User: Which surface of the target, a DNA-binding response regulator from Actinomycetes, does this 87-residue minibinder cover?

Target: MTIRVLICDQLPVIADGLRTILDAVPEIDVIGTTQNGMEAIVLVRTLRPDVVVTDLDLQTISGLELIRRLGKEEDSPNVVVFTASHSDKTVSDVLHAGASCLLGKAASPQELITAIQAAAAGQTLLAPSVAERLVRWFRAQPEPQEPVACPEVTELTPREREVTRMVALGMSTEEVASELIIGEATVRTHLYRVRTKLGVRDRAELVSLAYRTGLIHSADRPAFGGDRALQAS

Starting binder: SKEELERELERLRAEADRLYGRISALIEEVQRLKRELAEARARGASEEEIREIEEERAEKQRELWAAQQEMNKILLRISEVEEKIAQ

This is the structural model for those sequences.
């Protein structure tokens, strides 16, 4: 099975370069490129890619607006944002819009390939540096003196609460599955139910709600790679 | 000063033009090596020959990736300088 990828970048030579690099990966099939955000919507509908890799600067509409529009489509592709612009606000905006992953253009080719593969598998990939920046941005907000009451949080099962906390702290579905000793499909089912119960549409909303309701605290450390710290180097 | 910013913008645009040409050339080279690899495999070339072609392709791909990263830095800097001049 190959992952069908659409590449969106305002500069044709960059889109062509990305295609050239990704074509070397047997599991990836770049089925189109475009520089135009409105054209990308048409291509998604006609070509049905599994993953869209996009910059934020596109012709006609921005990449951010593209992500928002694609999120309203049934069976929409998962989106990997690959951009040079990655301020803390950009990270929040992109995740809020519904992107599966955000990579800076300083990322390695392998990091891009990994993000495409994770997005195709329905995973939300939050690189440790991105997760740390999101937590740092959130910590810079005024901390509530009292947790905001949210009745829907009391309707989460204990397992749903555990999954929510881990994801809000930056863990991937694979990491959560490993930590809880359950399948990744089970983690995704829990996340679907959590999103439905809480009425949140993206990771930024989930992080914000988790902080405001007391599921996580500003002193909590992001849980990047659990046991990976013992093996990371 | 505004004059200094405009000089920097001119230099950045010239560098972007050079990188555009270099990226285009690297794309062509990687594609040529991919065709060479396919032809070598079709004629049953030795594993040594296959490996040598693959190594050269991988090197050019690393060069292509690096040139694209440099182009993205230049484009971001151009945008920053243009914004400052417009103020």
């Amino acid at each position: 099975m190959t992952i069908r990828v659409l590449i969106c970048d305002q500069l044709p030579v960059i889109a062509d370069g990305l295609r050239t690099i990704l074509d070397a990966v047997p599991e990836i099939d770049v089925i189109g490129t475009t520089q135009n955000g409105m054209e990308a919507i048409v291509l998604v509908r006609t070509l049905r890619p599994d993953v869209v890799v996009t910059d934020l600067d596109l012709q006609t509409i921005s990449g951010l607006e593209l992500i928002r529009r694609l999120g309203k489509e049934e069976d929409s592709p998962n989106v990997v944002v690959f951009t040079a612009s990655h301020s803390d606000k950009t990270v929040s905006d992109v995740l809020h819009a519904g992107a599966s992953c955000l990579l800076g253009k300083a990322a390695s080719p392998q990091e891009l390939i990994t993000a495409i593969q994770a997005a195709a598998a329905g995973q939300t990939l939050l690189a440790p540096s991105v997760a740390e920046r999101l937590v740092r941005w959130f910590r810079a907000q005024p901390e509530p003196q009292e947790p905001v009451a949210c009745p829907e949080v009391t309707e989460l099962t204990p397992r749903e609460r555990e999954v929510t906390r881990m994801v809000a702290l930056g863990m991937s579905t694979e990491e959560v599955a490993s930590e809880l000793i359950i399948g990744e499909a089970t983690v995704r089912t829990h996340l679907y139910r959590v999103r439905t119960k809480l009425g949140v549409r993206d990771r930024a909303e989930l992080v914000s709600l988790a902080y405001r309701t007391g599921l996580i605290h500003s002193a909590d450390r992001p849980a990047f790679g659990g046991d990976r710290a013992l093996q990371a180097s | 000063s505004k004059e200094e910013l405009e000089r920097e913008l001119e230099r950045l645009r010239a560098e972007a033009d050079r990188l555009y040409g270099r990226i285009s050339a690297l794309i062509e080279e990687v594609q040529r090596l991919k065709r060479e690899l396919a032809e070598a495999r079709a004629r049953g070339a030795s594993e040594e020959e296959i490996r040598e072609i693959e190594e050269e392709r991988a090197e050019k791909q690393r060069e292509l990736w690096a040139a694209q990263q440099e182009m993205n830095k230049i484009l971001l800097r151009i945008s920053e300088v243009e914004e400052k001049i417009a103020q």

Advisor: Two binder helices lie across a largely nonpolar patch, formed by the target's L11, its helix from V13 to I21, F82 and the stretch from K105 to L112. Every structure and effect described here is computed rather than measured.

User: The first candidate is I27→F/L75→F. Binder I27 rests on target D16 and G17, and L75 on target L11. Is it expected to keep, gain or lose binding?

Advisor: It is likely to lose a great deal, and no reliable bound arrangement emerges. The rings may be too bulky, though either could be responsible.

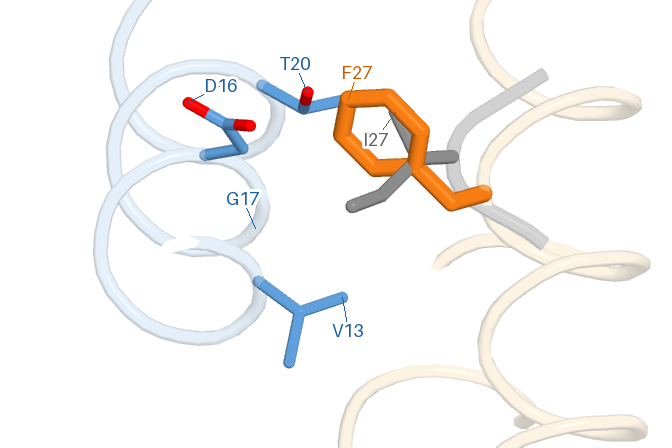
I27→F overlaid on the earlier pose near target V13, D16, G17 and T20, with the old side chain gray, the new one orange and target residues blue. Here and below, any dashes link polar atoms that lie close in one sampled model; the description keeps to bonds found in a majority of the models.

User: Binder Q31 grazes target T20, and L75 meets target L11. What would you anticipate from Q31→T/L75→I?

Advisor: A steep predicted decline, with no dependable placement on the target. Both new residues branch at the beta carbon, which might strain the helices.

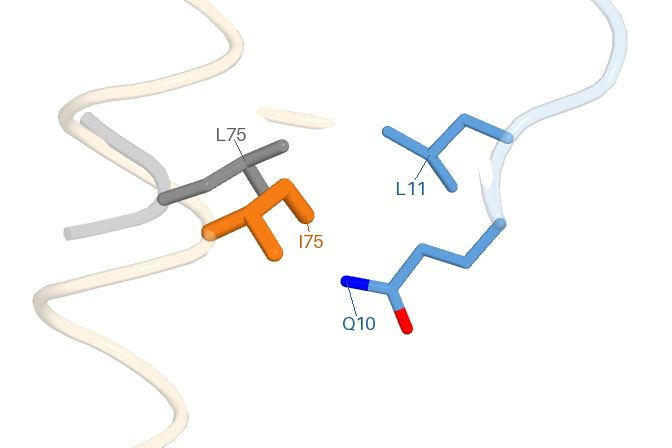
L75→I beside target Q10 and L11.

User: Next is Q31→H/W65→Y. Besides Q31's light touch on target T20, this affects binder W65, which contacts target I21, F82, A107, S108, P109 and L112 and hydrogen-bonds to A107's backbone. True or false: it binds less well than the best design so far.

Advisor: True, far less well by prediction, and its position is uncertain. Tyrosine probably cannot reproduce tryptophan's broad fit and hydrogen bond, although H31 may contribute.

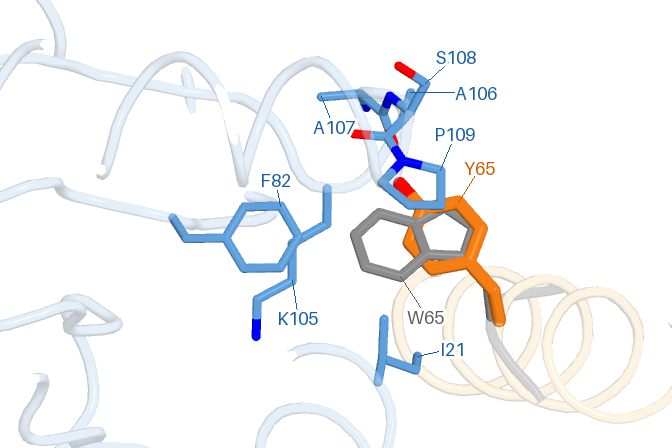
W65→Y overlaid on the earlier pose among target I21, F82 and K105 through P109.

User: Binder M71 touches target L11 and I14, and L75 touches target L11. Does M71→L/L75→G improve binding, or is it a liability?

Advisor: Neither; it is predicted to be neutral, so the starting design stays. L71 keeps both contacts while G75 makes no lasting one, suggesting that a side chain at 75 is dispensable.

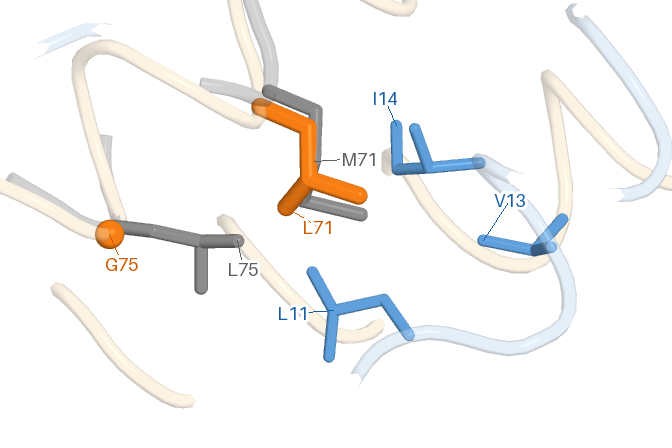
M71→L/L75→G near target L11, V13 and I14.

User: Binder I23 touches target V13, while Q68 contacts target I14 and G17 and hydrogen-bonds to L18's backbone. Should I23→V/Q68→F keep, gain or lose binding?

Advisor: It is likely to lose heavily, with no trustworthy complex predicted. A ring at 68 may crowd the target helix, but the shorter V23 could also matter.

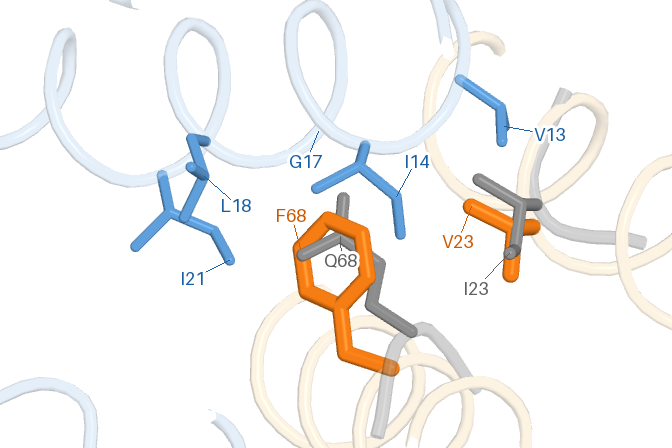
Q68→F/I23→V near target V13, I14, G17, L18 and I21.

User: Binder Y20 leans on target V13, and Q68 still meets target I14, G17 and L18. What do you anticipate from Y20→F/Q68→I?

Advisor: A predicted improvement, making this the best design so far. F20 keeps V13, and I68 sits against G17 and L18 without the hydrogen bond. Binder W65 also reaches target L18, Q69 bonds to target A107's backbone, and L76 meets target A84. A compact nonpolar residue plausibly seats the helix better, though the replacements share the credit.

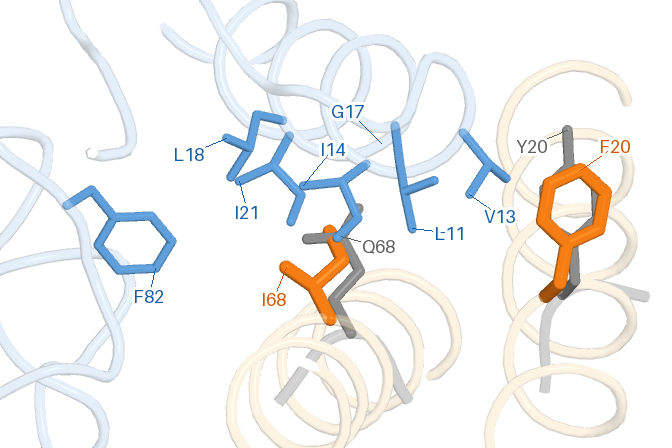
Q68→I/Y20→F near target L11, V13, I14, G17, L18, I21 and F82.

User: On that design, take I27→T/Q69→E. Binder I27 covers target D16 and G17; Q69 touches target K105 and hydrogen-bonds to the backbones of K105 and A107. True or false: binding falls.

Advisor: True, and the predicted fall is large. T27 shifts to target T20, and E69 only brushes K105 and A107, though binder Q61 gains target I21. Lost cover at 27 may hurt, as may a carboxylate that cannot donate hydrogen bonds to backbone carbonyls.

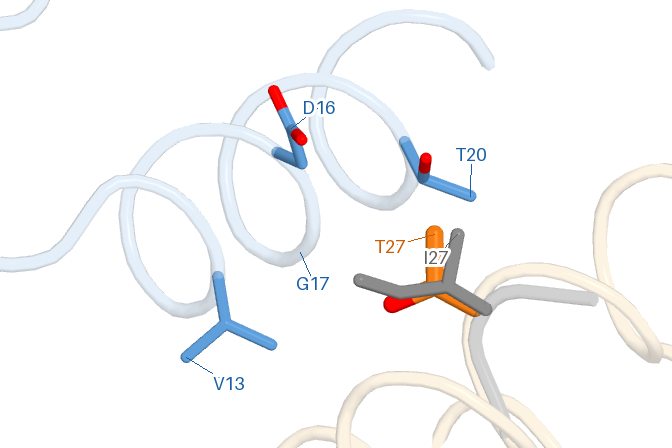
I27→T near target V13, D16, G17 and T20.

User: Binder L76 lies against target A84 and S85, and I27 against D16 and G17. Is I27→V/L76→K an improvement or a liability?

Advisor: A predicted liability. V27 only skims D16, G17 and T20, and K76 only skims A84 and S85. Valine may be too short, or lysine's charge ill suited.

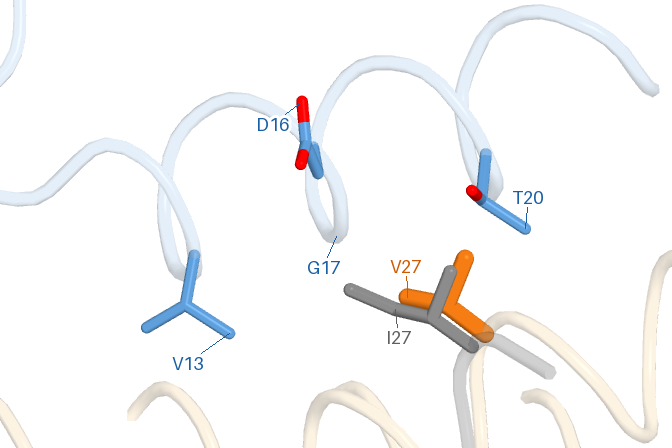
I27→V near target V13, D16, G17 and T20.

User: Binder F20 contacts target V13, and M71 contacts target L11 and I14. Is F20→Y/M71→A expected to keep, gain or lose binding?

Advisor: It is likely to keep it, and neither replacement is carried forward. Y20 touches L11 and V13, while A71 scarcely reaches I14. Tolerating tyrosine again hints that I68 drove the earlier gain.

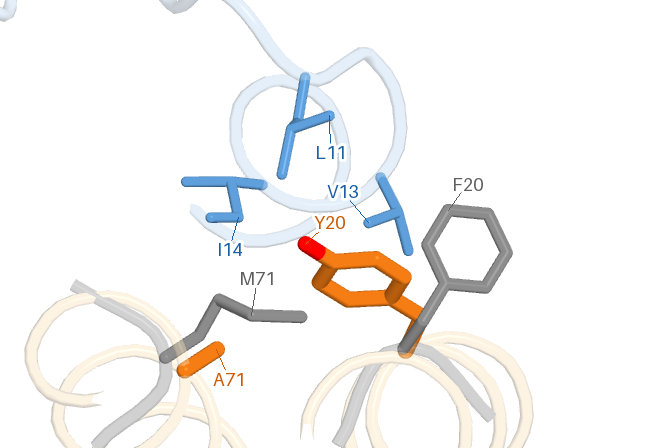
F20→Y/M71→A near target L11, V13 and I14.

User: Binder S24 grazes target V13, and N72 now lightly touches target I14, F82 and A84. What would S24→D/N72→V do?

Advisor: A sharp decline is predicted. D24 still grazes V13, V72 settles against A84, and binder M71 loses target L11. These small shifts do not readily explain so large a drop.

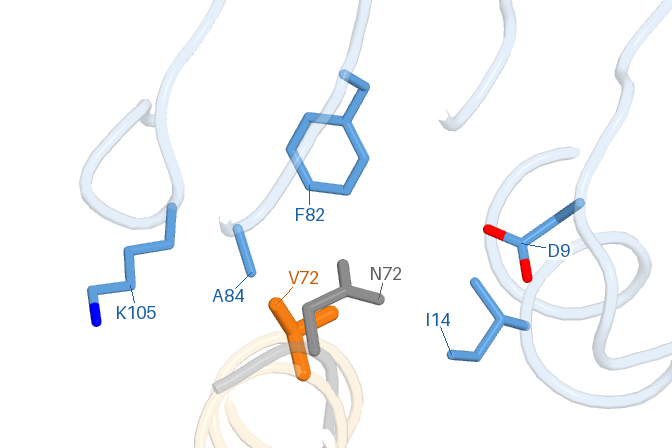
N72→V near target D9, I14, F82, A84 and K105.

User: Binder A66 has no lasting target contact, while Q69 bonds to the backbones of target K105 and A107. True or false: A66→D/Q69→V weakens binding.

Advisor: False; it is predicted to bind just as well, and the best design so far stands. D66 stays clear, and V69 touches K105 without the hydrogen bonds, which therefore seem optional.

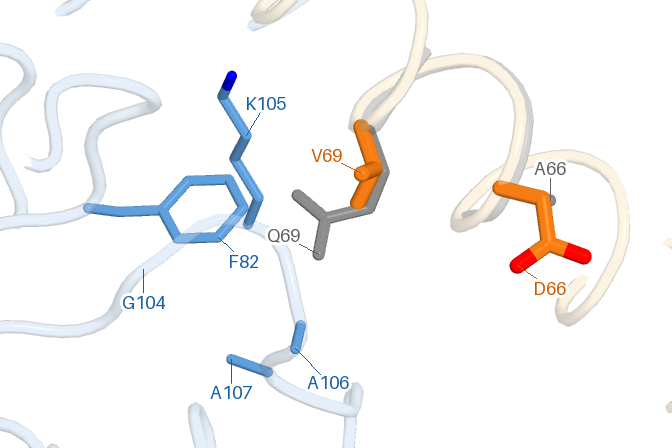
Q69→V/A66→D near target F82 and G104 through A107.

User: Binder Q61 brushes target T20, I21 and A24, and K73 lies against target K105. Does Q61→L/K73→V help or hurt?

Advisor: It improves predicted binding, and both replacements are kept. L61 nestles against T20 and I21, and V73 retains K105. Leucine may cover that nonpolar spot better, and removing a positive charge beside K105 may ease repulsion.

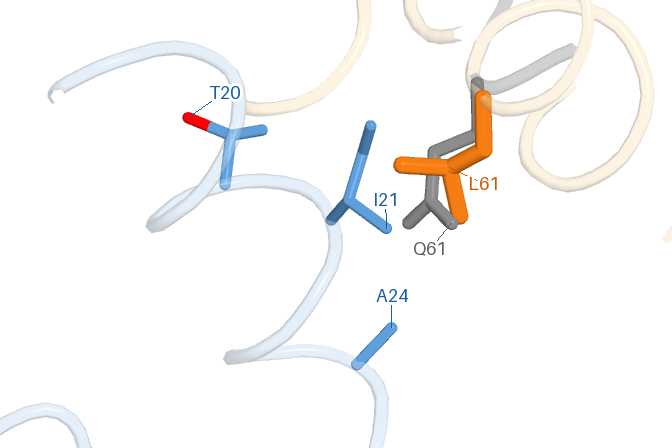
Q61→L near target T20, I21 and A24.

User: Binder F20 touches target V13, and N72 skims target D9, I14, F82 and A84. Should F20→H/N72→K keep, gain or lose binding?

Advisor: It is likely to gain, and becomes the best design so far. K72 forms salt bridges with target D9 and D55, lies along I14 and F82, and hydrogen-bonds to F82's backbone. H20 keeps V13, and binder L75 adds target Q10. Lysine's reach to the acidic pair is the probable cause, though it is not tried alone.

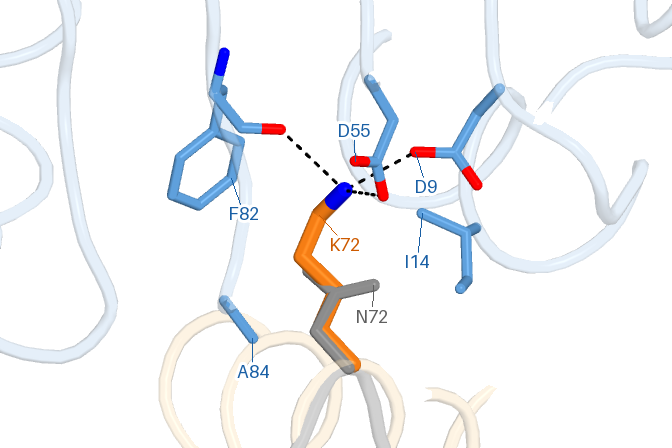
N72→K near target D9, I14, D55, F82 and A84.

User: Binder Q31 grazes target T20, and L75 contacts target Q10 and L11. What do you anticipate from Q31→M/L75→I?

Advisor: Essentially no predicted change, so it is set aside. M31 has no persistent contact, and I75 keeps only L11. This casts suspicion on T31 in the earlier loss with I75, although the surrounding design has changed.

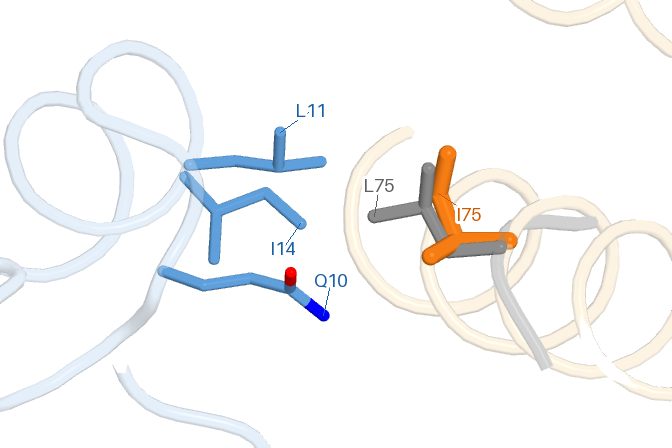
L75→I near target Q10, L11 and I14.

User: Binder Q69 touches target F82 and K105 and bonds to the K105 and A107 backbones; L76 meets target A84 and S85. True or false: Q69→L/L76→T binds less well.

Advisor: False; predicted binding holds level, and neither replacement is adopted. L69 keeps F82 and K105, while T76 just brushes A84. Nonpolar contact apparently suffices at 69, and full contact at 76 seems unnecessary.

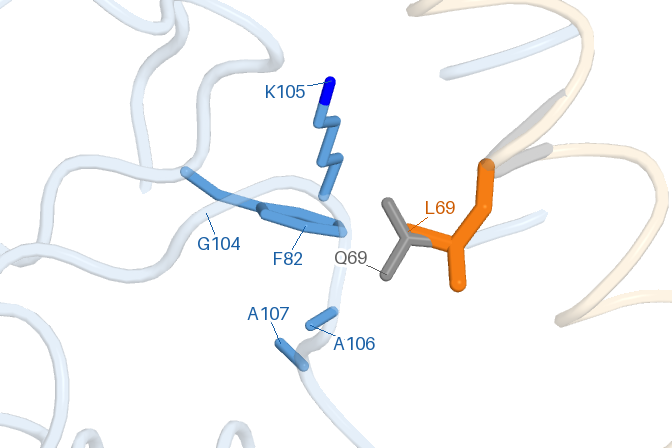
Q69→L near target F82 and G104 through A107.

User: Binder I27 rests on target D16 and G17, and L75 on target Q10 and L11. Is I27→R/L75→Q an improvement or a liability?

Advisor: Neither; it is predicted to be neutral. R27 keeps both contacts and hydrogen-bonds to D16's backbone and to T20. Q75 keeps L11, and binder L61 loses target T20. Arginine's flexible stem may supply cover that valine and threonine cannot.

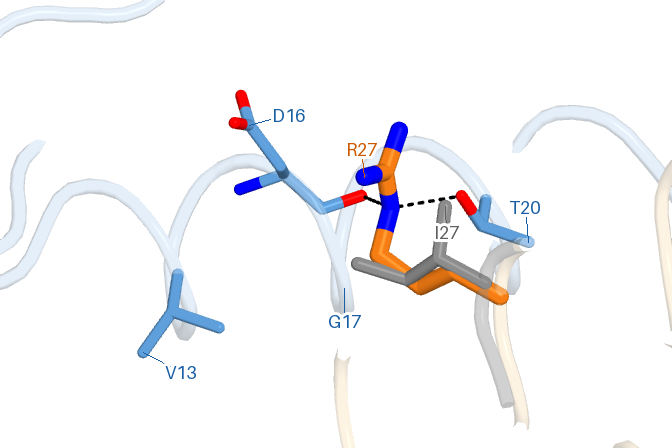
I27→R near target V13, D16, G17 and T20.

User: Which design is best overall?

Advisor: The one carrying Y20→H/Q61→L/Q68→I/N72→K/K73→V, predicted to bind far better than the start, with a confidently modelled interface.

Final binder: SKEELERELERLRAEADRLHGRISALIEEVQRLKRELAEARARGASEEEIREIEEERAEKLRELWAAIQEMKVILLRISEVEEKIAQ

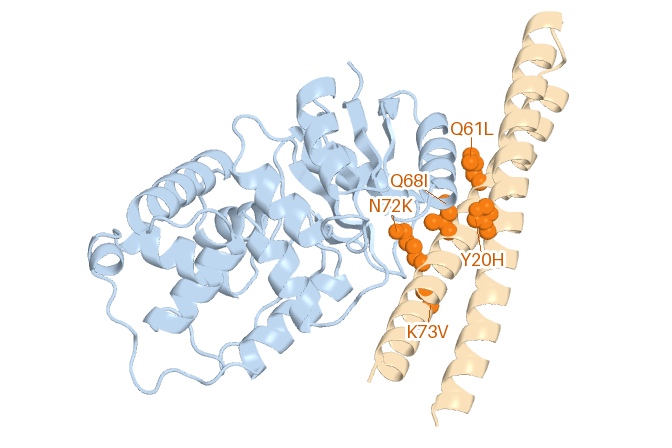
The final complex, with the target pale blue, the binder pale orange and side chains that differ from the start as orange spheres.

User: What does this target want from a binder?

Advisor: The predictions favor a nonpolar core on the second helix: tryptophan at 65 between target I21, F82 and P109, isoleucine at 68 against target G17 and L18, and leucines at 61 and 64 over target T20 and I21. They also favor lysine at 72, reaching target D9 and D55, and valine at 73 beside target K105. On the first helix, isoleucine or arginine at 27 covers target D16 and G17, and an aromatic ring at 20 meets target V13. Position 69 accepts glutamine, valine or leucine, and 71 and 75 tolerate much smaller residues.

Since every replacement comes paired, the warnings are tentative. The predictions disfavor tyrosine at 65, phenylalanine at 27, 68 or 75, shorter residues at 27, glutamate at 69, lysine at 76, threonine at 31, and valine at 72 together with aspartate at 24.